Minibinder design against septation protein SpoVG

The target was septation protein SpoVG from an unclassified Candidatus Omnitrophota organism.

Target sequence: MDIEVSRMFKFDGDGPVKAMADIIIEGQFAVRGFKVVSGKKGLFVGAPARQGKDGKWYDSACAITDEAKQALTATVLKAYEEDGEN

Starting binder sequence: GGDDDDEYDEDEKEYIKKFNPVMDLFYQALDLAEELESLKKSGKLTKKTAKRISKRAYSLLKQILNFLQNNPKLYDAFYKPMKKLVQSIIKNQ

Computed backbone of the complex, before any changes:
């Protein structure tokens, strides 16, 4: 499955969210709202979320196979690491 | 499953939850920047359209600042990059 990062916005702060990323799947489906997050085990990719009526945020899109999750994670983290400039 | 629980503690979960509402405002700013670049590339950026884009950029900045004023933990982490983004839209008019 072909995944490309179409847009990335890096944050300068010390918070756990390090960047926002938008992707394109198979050159045909755009998904916004992925996050690069610094967790206890290192960097990982958080799923896009939508706000519910209760004010809480719910995942709106996610990888459903291990292959897709691995491809997504590798692609987004590679883009994050390659762009070290503001 | 379980990645969320394994990868954050409760303070991190609370911090990320507070980030989600401002993410929508970030995306509005990014979309506005992309609109500006598209109009410049096509030669369709007029004084009227530039003024409309500038007004939207200032409105977004005001909304972002109002949200962050009530969430001081987010101020240092996110205000600076948001200000840069919105200022680049305003400057490139």
């Amino acid at each position: 499955m072909d995944i490309e990062v179409s847009r990335m916005f890096k944050f300068d702060g010390d918070g756990p969210v390090k960047a926002m990323a938008d992707i394109i799947i198979e050159g045909q489906f755009a998904v916004r709202g992925f996050k690069v997050v610094s967790g206890k085990k290192g960097l990982f990719v958080g799923a896009p979320a939508r706000q519910g009526k209760d004010g809480k945020w719910y995942d709106s899109a996610c990888a459903i196979t291990d292959e897709a999750k691995q491809a997504l994670t590798a692609t987004v983290l590679k883009a994050y690491e390659e762009d070290g400039e503001n | 499953g379980g990645d969320d629980d394994d990868e954050y503690d409760e303070d991190e979960k609370e911090y990320i939850k507070k980030f989600n509402p401002v993410m929508d405002l970030f995306y509005q700013a990014l979309d506005l920047a992309e609109e500006l670049e598209s109009l410049k590339k096509s030669g369709k950026l007029t004084k009227k359209t530039a003024k409309r884009i500038s007004k939207r950029a200032y409105s977004l900045l005001k909304q972002i600042l109002n949200f962050l004023q009530n969430n001081p933990k987010l101020y240092d982490a996110f205000y600076k990059p948001m200000k840069k983004l919105v200022q680049s839209i305003i400057k490139n008019q």

All structures and binding effects below were computed rather than measured, and experiments might show something different.

Trial 1 applied D9E+M23D+F26Y to the starting design, the initial reference, and was predicted to weaken binding. Binder loop residue D9 had rested against target K40, while in helix 2, M23 had contacted target M20, G33 and K35, and F26 had covered target F9 and M20. The variant could not be placed reliably and was dropped. Putting a carboxylate and a hydroxyl on this largely nonpolar patch may have been costly.

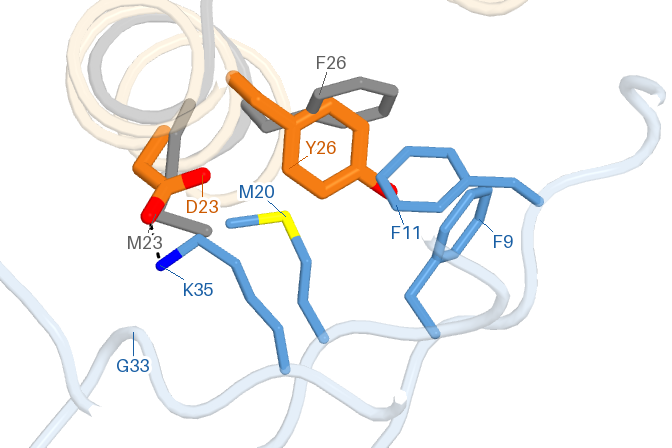
M23D+F26Y near target F9, F11, M20, G33 and K35, with old side chains in gray, new ones in orange and target residues in blue. Only one of the repeated predictions is pictured each time, with dashes for its possible hydrogen bonds; only those that persist from model to model count as bonds in the text.

Trial 2, E7H in helix 1, left predicted binding about the same. The glutamate had only grazed target K40, whereas the histidine lay against target F44, and binder D4 gained a salt bridge to target K41. These contacts brought no evident benefit, and E7 stayed.

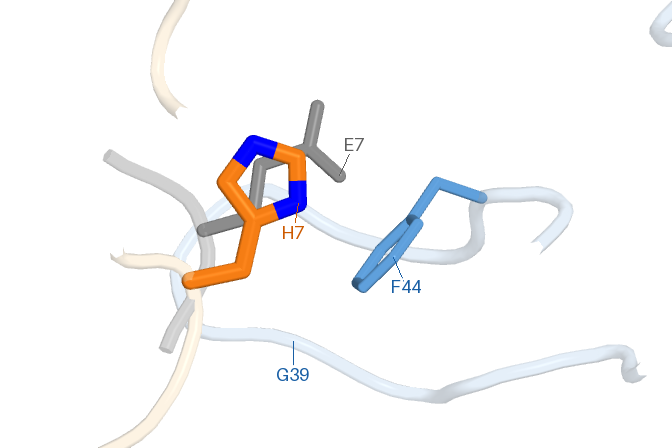
E7H with target G39 and F44.

In trial 3, D9N+L30K+K84R was predicted to bind more weakly and was set aside. Binder D9 had touched target K40, L30 in helix 2 had just reached target R7 and M20, and K84 in helix 4 had no consistent partner. No dependable pose emerged. A lysine at position 30 might have been repelled by target R7, although its effect was not isolated.

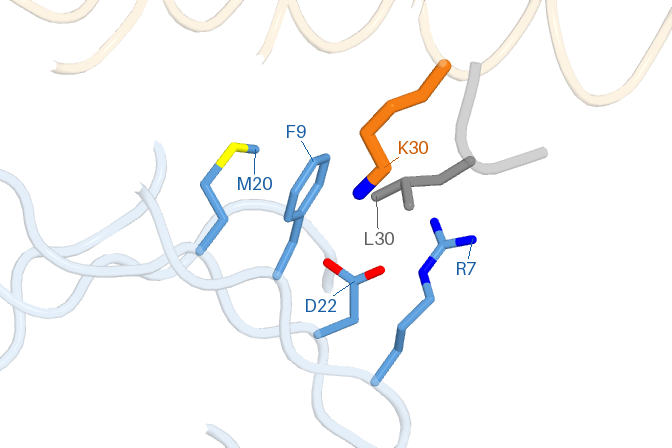
L30K with target R7, F9, M20 and D22.

Trial 4 combined F19I+L30W+F78A, with little net change in predicted binding. In a shifted pose, binder I19 in helix 2 kept target V17 and K35 but lost the phenylalanine's contacts with F11 and M20. A78 in helix 4 also let go of target F11, while W30 spread over target R7, M8, F9 and M20. The large indole may have offset the smaller side chains elsewhere. The reference was unchanged.

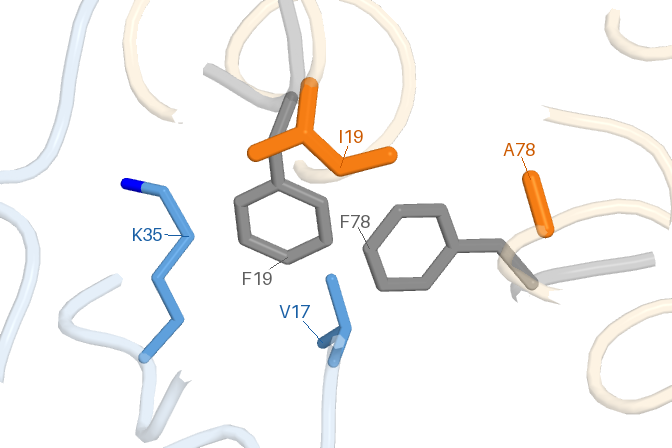
F19I and F78A with target V17 and K35, the old binder overlaid on the new pose.

Trial 5 made the single substitution E7N, which was predicted to strengthen binding. Where the helix 1 glutamate had brushed target K40, the asparagine formed a backbone-to-backbone hydrogen bond with it and packed against target F44. Histidine had also reached F44 without a gain, so the benefit may have come from how the main chain settled. This variant became the reference.

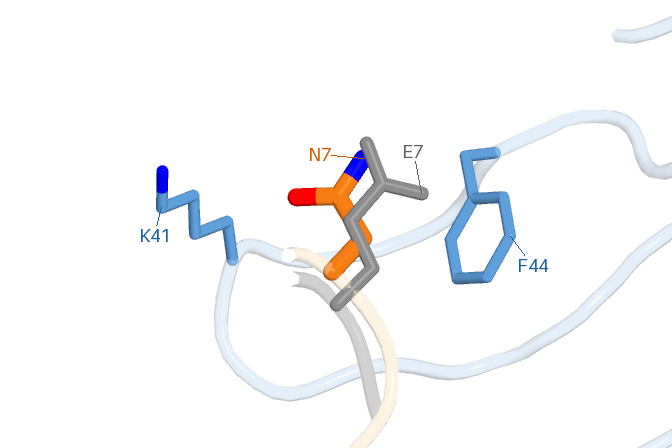
E7N with target K41 and F44.

With D4Y+L30V+E34D, trial 6 was predicted to bind much more tightly. In helix 1, D4 had hardly engaged target K69, whereas Y4 lay against target W57, a plausible partner for an aromatic ring. In helix 2, position 30 exchanged contact with target R7 for nonpolar packing on target F9, and the shorter D34 preserved the salt bridge to R7. Binder Y27 also reached F9, although binder P81 left it and N7 lost its backbone hydrogen bond. Better coverage of the target's aromatic residues was a likely explanation, but no substitution could be credited alone. All three were carried forward.

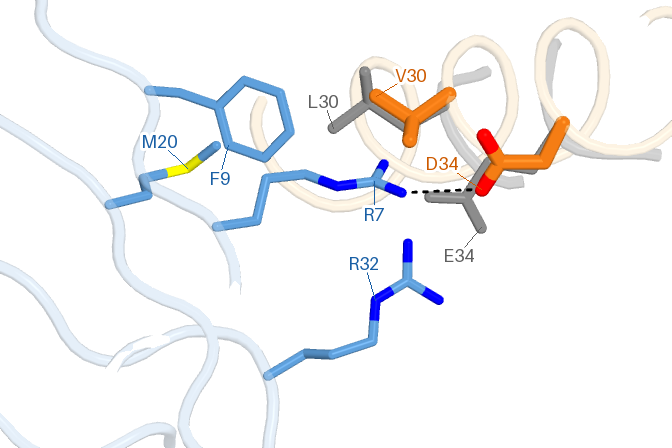
L30V and E34D with target R7, F9, M20 and R32.

Trial 7 introduced N7L+L60K, and the model predicted stronger binding. Binder L7 packed on target F44 as the asparagine had, and position 60 in helix 3 had no lasting target contact before or after. Elsewhere, binder K80 gained packing and a salt bridge with target D12, and binder I16 moved from target K35 to V17. Binder M23 and Y27 lost target G33 and F9, respectively. Leucine was chemically suited to F44, but the gain could have been indirect. The pair entered the reference.

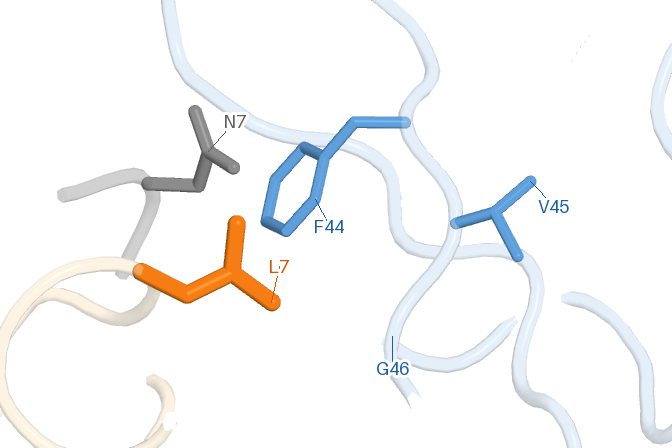
N7L with target F44, V45 and G46.

Trial 8, L7I+Y8F+A77L, was predicted to weaken binding sharply and was discarded. Binder I7 still met target F44, and loop residue F8 added target P16 to the tyrosine's contacts with V37 and F44. In helix 4, L77 retained target F11 but lacked the backbone hydrogen bond that A77 had made with target D12. Binder E12 and I16 also lost target P16 and V17, respectively. The bulkier leucine may have hindered the close backbone approach, though the other substitutions could have contributed.

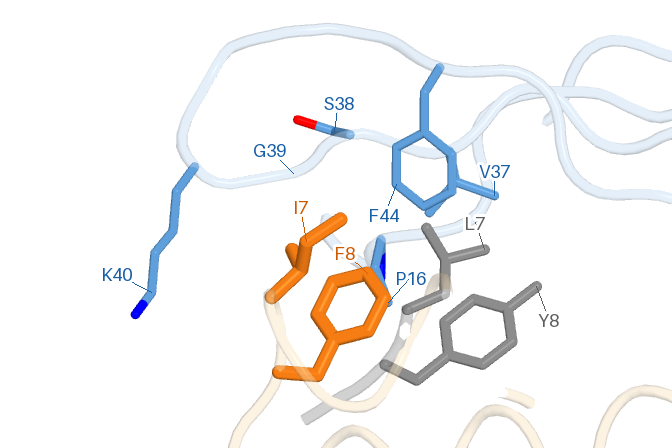
Y8F and L7I with target P16, V37, K40 and F44, the old binder overlaid on the new pose.

For D3E+I16L in trial 9, predicted binding was essentially unchanged. Position 3 in helix 1 remained peripheral, skimming target D59 and now K69 too. In helix 2, L16 contacted target K35 instead of V17, while binder E12 switched from target P16 to F44 and binder Y27 regained target F9. These looked like roughly even exchanges, and neither substitution was kept.

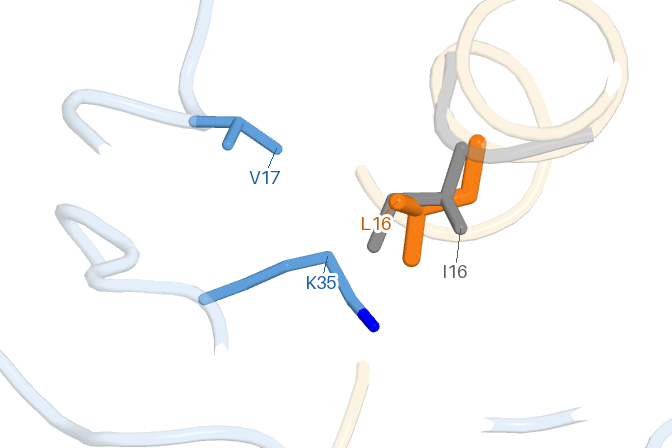
I16L with target V17 and K35.

Trial 10 tested D3E+L7N+K80R and produced no appreciable difference in predicted binding. Binder E3 stayed marginal at target D59, N7 still met target F44, and R80 in helix 4 kept the salt bridge to target D12 without the lysine's packing. Binder D9 gained a salt bridge to target K40, while binder F19 and F26 lost target K35 and M20, respectively. The result suggested that either positive side chain could serve at position 80 and that leucine was not essential at position 7. The reference stood.

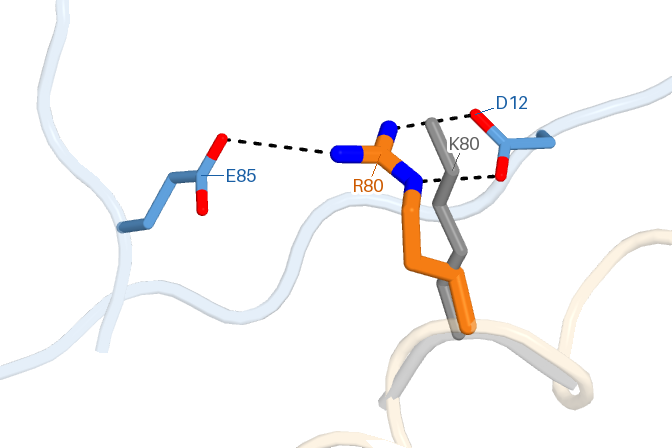
K80R with target D12 and E85.

In trial 11, F19L+M23L+F26P was predicted to bind far more weakly. These helix 2 residues had converged on target M20, with binder F19 also reaching target F11, V17 and K35, and binder F26 reaching target F9. The variant had no reliable pose and was dropped. It lacked both aromatic rings, and proline, having no backbone NH to donate a hydrogen bond, may also have distorted the helix.

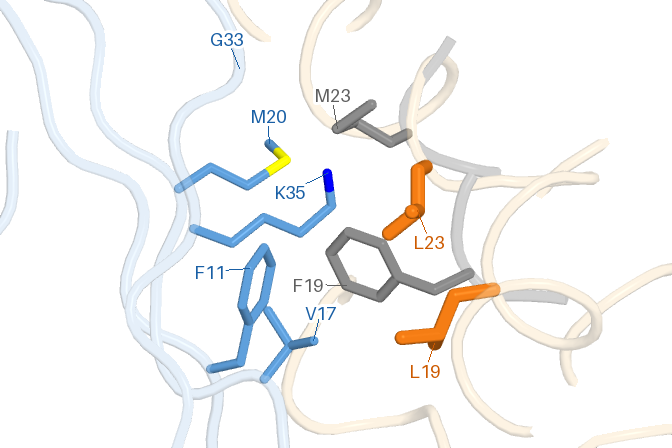
F19L and M23L with target F11, V17, M20, G33 and K35, the variant overlaid on the earlier design's pose.

Trial 12, D5E+M23V, had little effect on predicted binding. Position 5 in helix 1 found no regular partner with either acid, and binder V23 packed on target M20 as the methionine had. Binder Y27 picked up target F9, while binder K80 lost its packing on target D12. A smaller nonpolar residue thus seemed adequate at position 23, but the pair was not adopted.

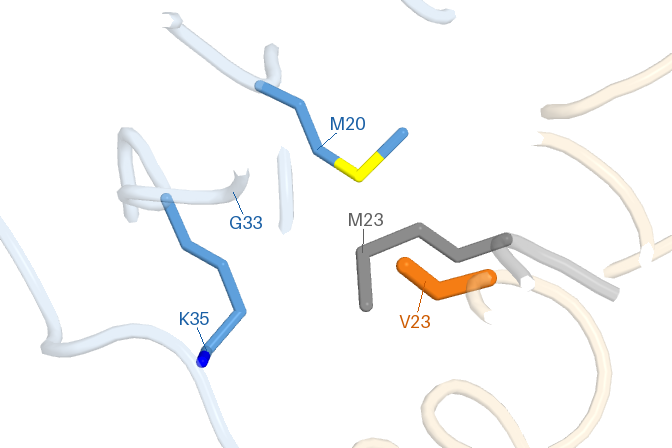
M23V with target M20, G33 and K35.

Y27N+V30W+K84Y, in trial 13, was predicted to weaken binding greatly and was rejected. Binder Y27 in helix 2 had packed against target M20, D22, R32 and G33, hydrogen bonding to D22 and the G33 backbone. Binder V30 had touched target F9, and K84 had no steady partner. No credible pose was found. Since W30 had been accommodated in trial 4, albeit in a different background, suspicion fell mainly on N27, which was probably too short to replace the tyrosine.

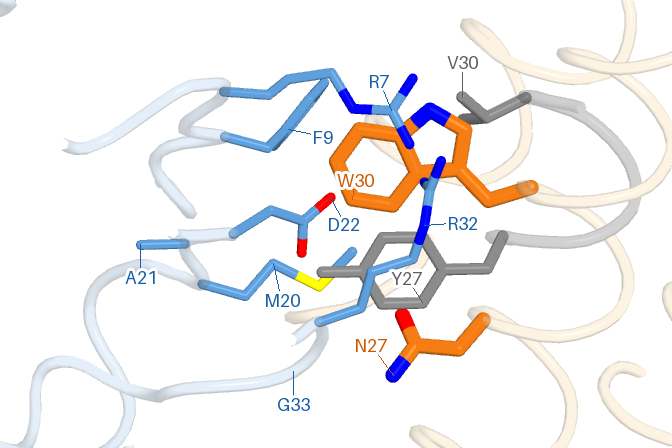
Y27N and V30W with target R7, F9, M20, D22, R32 and G33.

Trial 14 paired F19E+F26I, and much weaker binding was predicted. The binder's two phenylalanines had together covered target F9, F11, V17, M20 and K35, and the variant could not be positioned with confidence. Isoleucine at position 19 had been tolerated in trial 4, so burying a charge there or losing the ring at position 26 seemed likelier causes than a strict need for F19. The reference was retained.

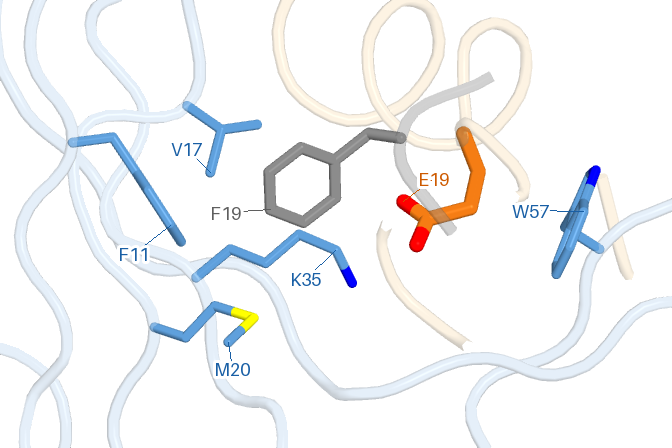
F19E with target F11, V17, M20, K35 and W57, the variant overlaid on the earlier design's pose.

Trial 15 changed helix 2 with N20Q+F26Y+Y27A, which was predicted to weaken binding severely. The pose shifted. Binder Q20 kept the asparagine's contact with target W57, added packing on P48 and A49, and hydrogen bonded to K35 and the A49 backbone. However, binder Y26 exchanged target M20 for F11 while keeping F9, and A27 scarcely reached target M20 and R32, losing the tyrosine's hydrogen bonds. Binder L7 also left target F44. The new contacts apparently could not make up for these losses, and nothing was carried forward.

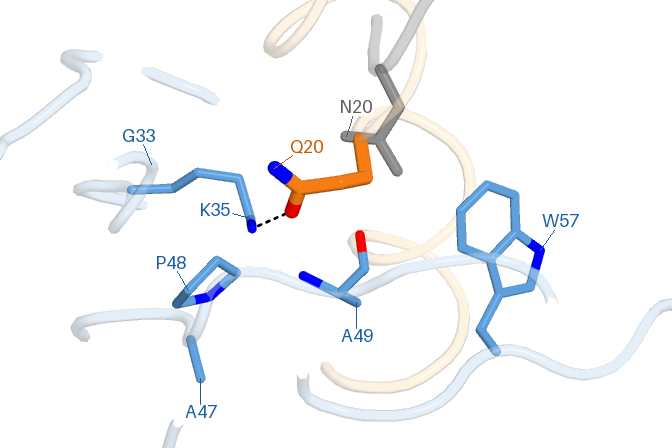
N20Q with target K35, P48, A49 and W57.

Trial 16 made G2S at the start of helix 1, and predicted binding held about level. Neither residue touched the target consistently, which fitted the lack of effect, and G2 was kept.

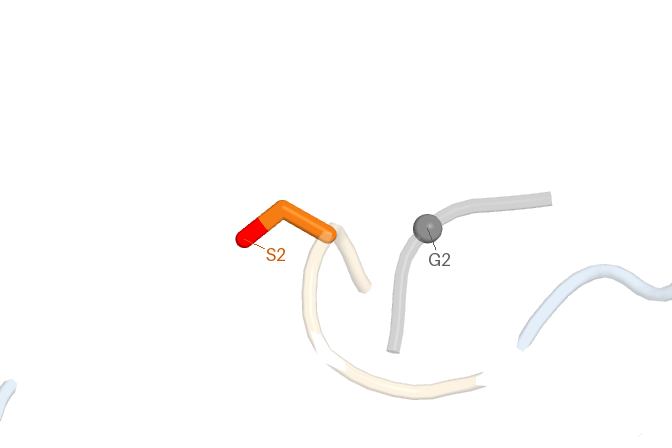
G2S, with no target residue close enough to be drawn.

The best design overall was the reference from trial 7, carrying D4Y+E7L+L30V+E34D+L60K relative to the start. It had a confidently modelled interface and was predicted to bind much more tightly than the starting design.

Final binder sequence: GGDYDDLYDEDEKEYIKKFNPVMDLFYQAVDLADELESLKKSGKLTKKTAKRISKRAYSKLKQILNFLQNNPKLYDAFYKPMKKLVQSIIKNQ

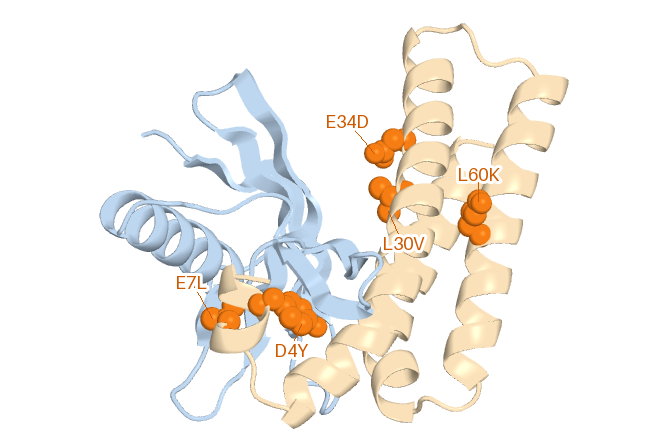
The whole final complex, with the target in pale blue, the binder in pale orange and side chains that differ from the start as orange spheres.

The predictions favored a largely nonpolar helix 2 face over target F9, F11, V17 and M20. That meant a hydrophobic residue at binder position 19, methionine or valine at 23, phenylalanine at 26 and valine at 30, alongside Y27 with its hydrogen bonds to target D22 and G33. Every variant replacing F26 or Y27 was predicted to bind more weakly, although each carried other substitutions too.

Around this core, the favored design placed acids at binder positions 31 and 34 opposite target R32 and R7, and a positive residue at 80 opposite target D12. Binder Y4 met target W57, leucine or asparagine at 7 and tyrosine at 8 met target F44, and the small A77 lay against the target D12 backbone. With the same caution about combined substitutions, the predictions argued against charges at binder positions 19, 23 and 30, proline within helix 2, a short side chain at 27 and added bulk at 77.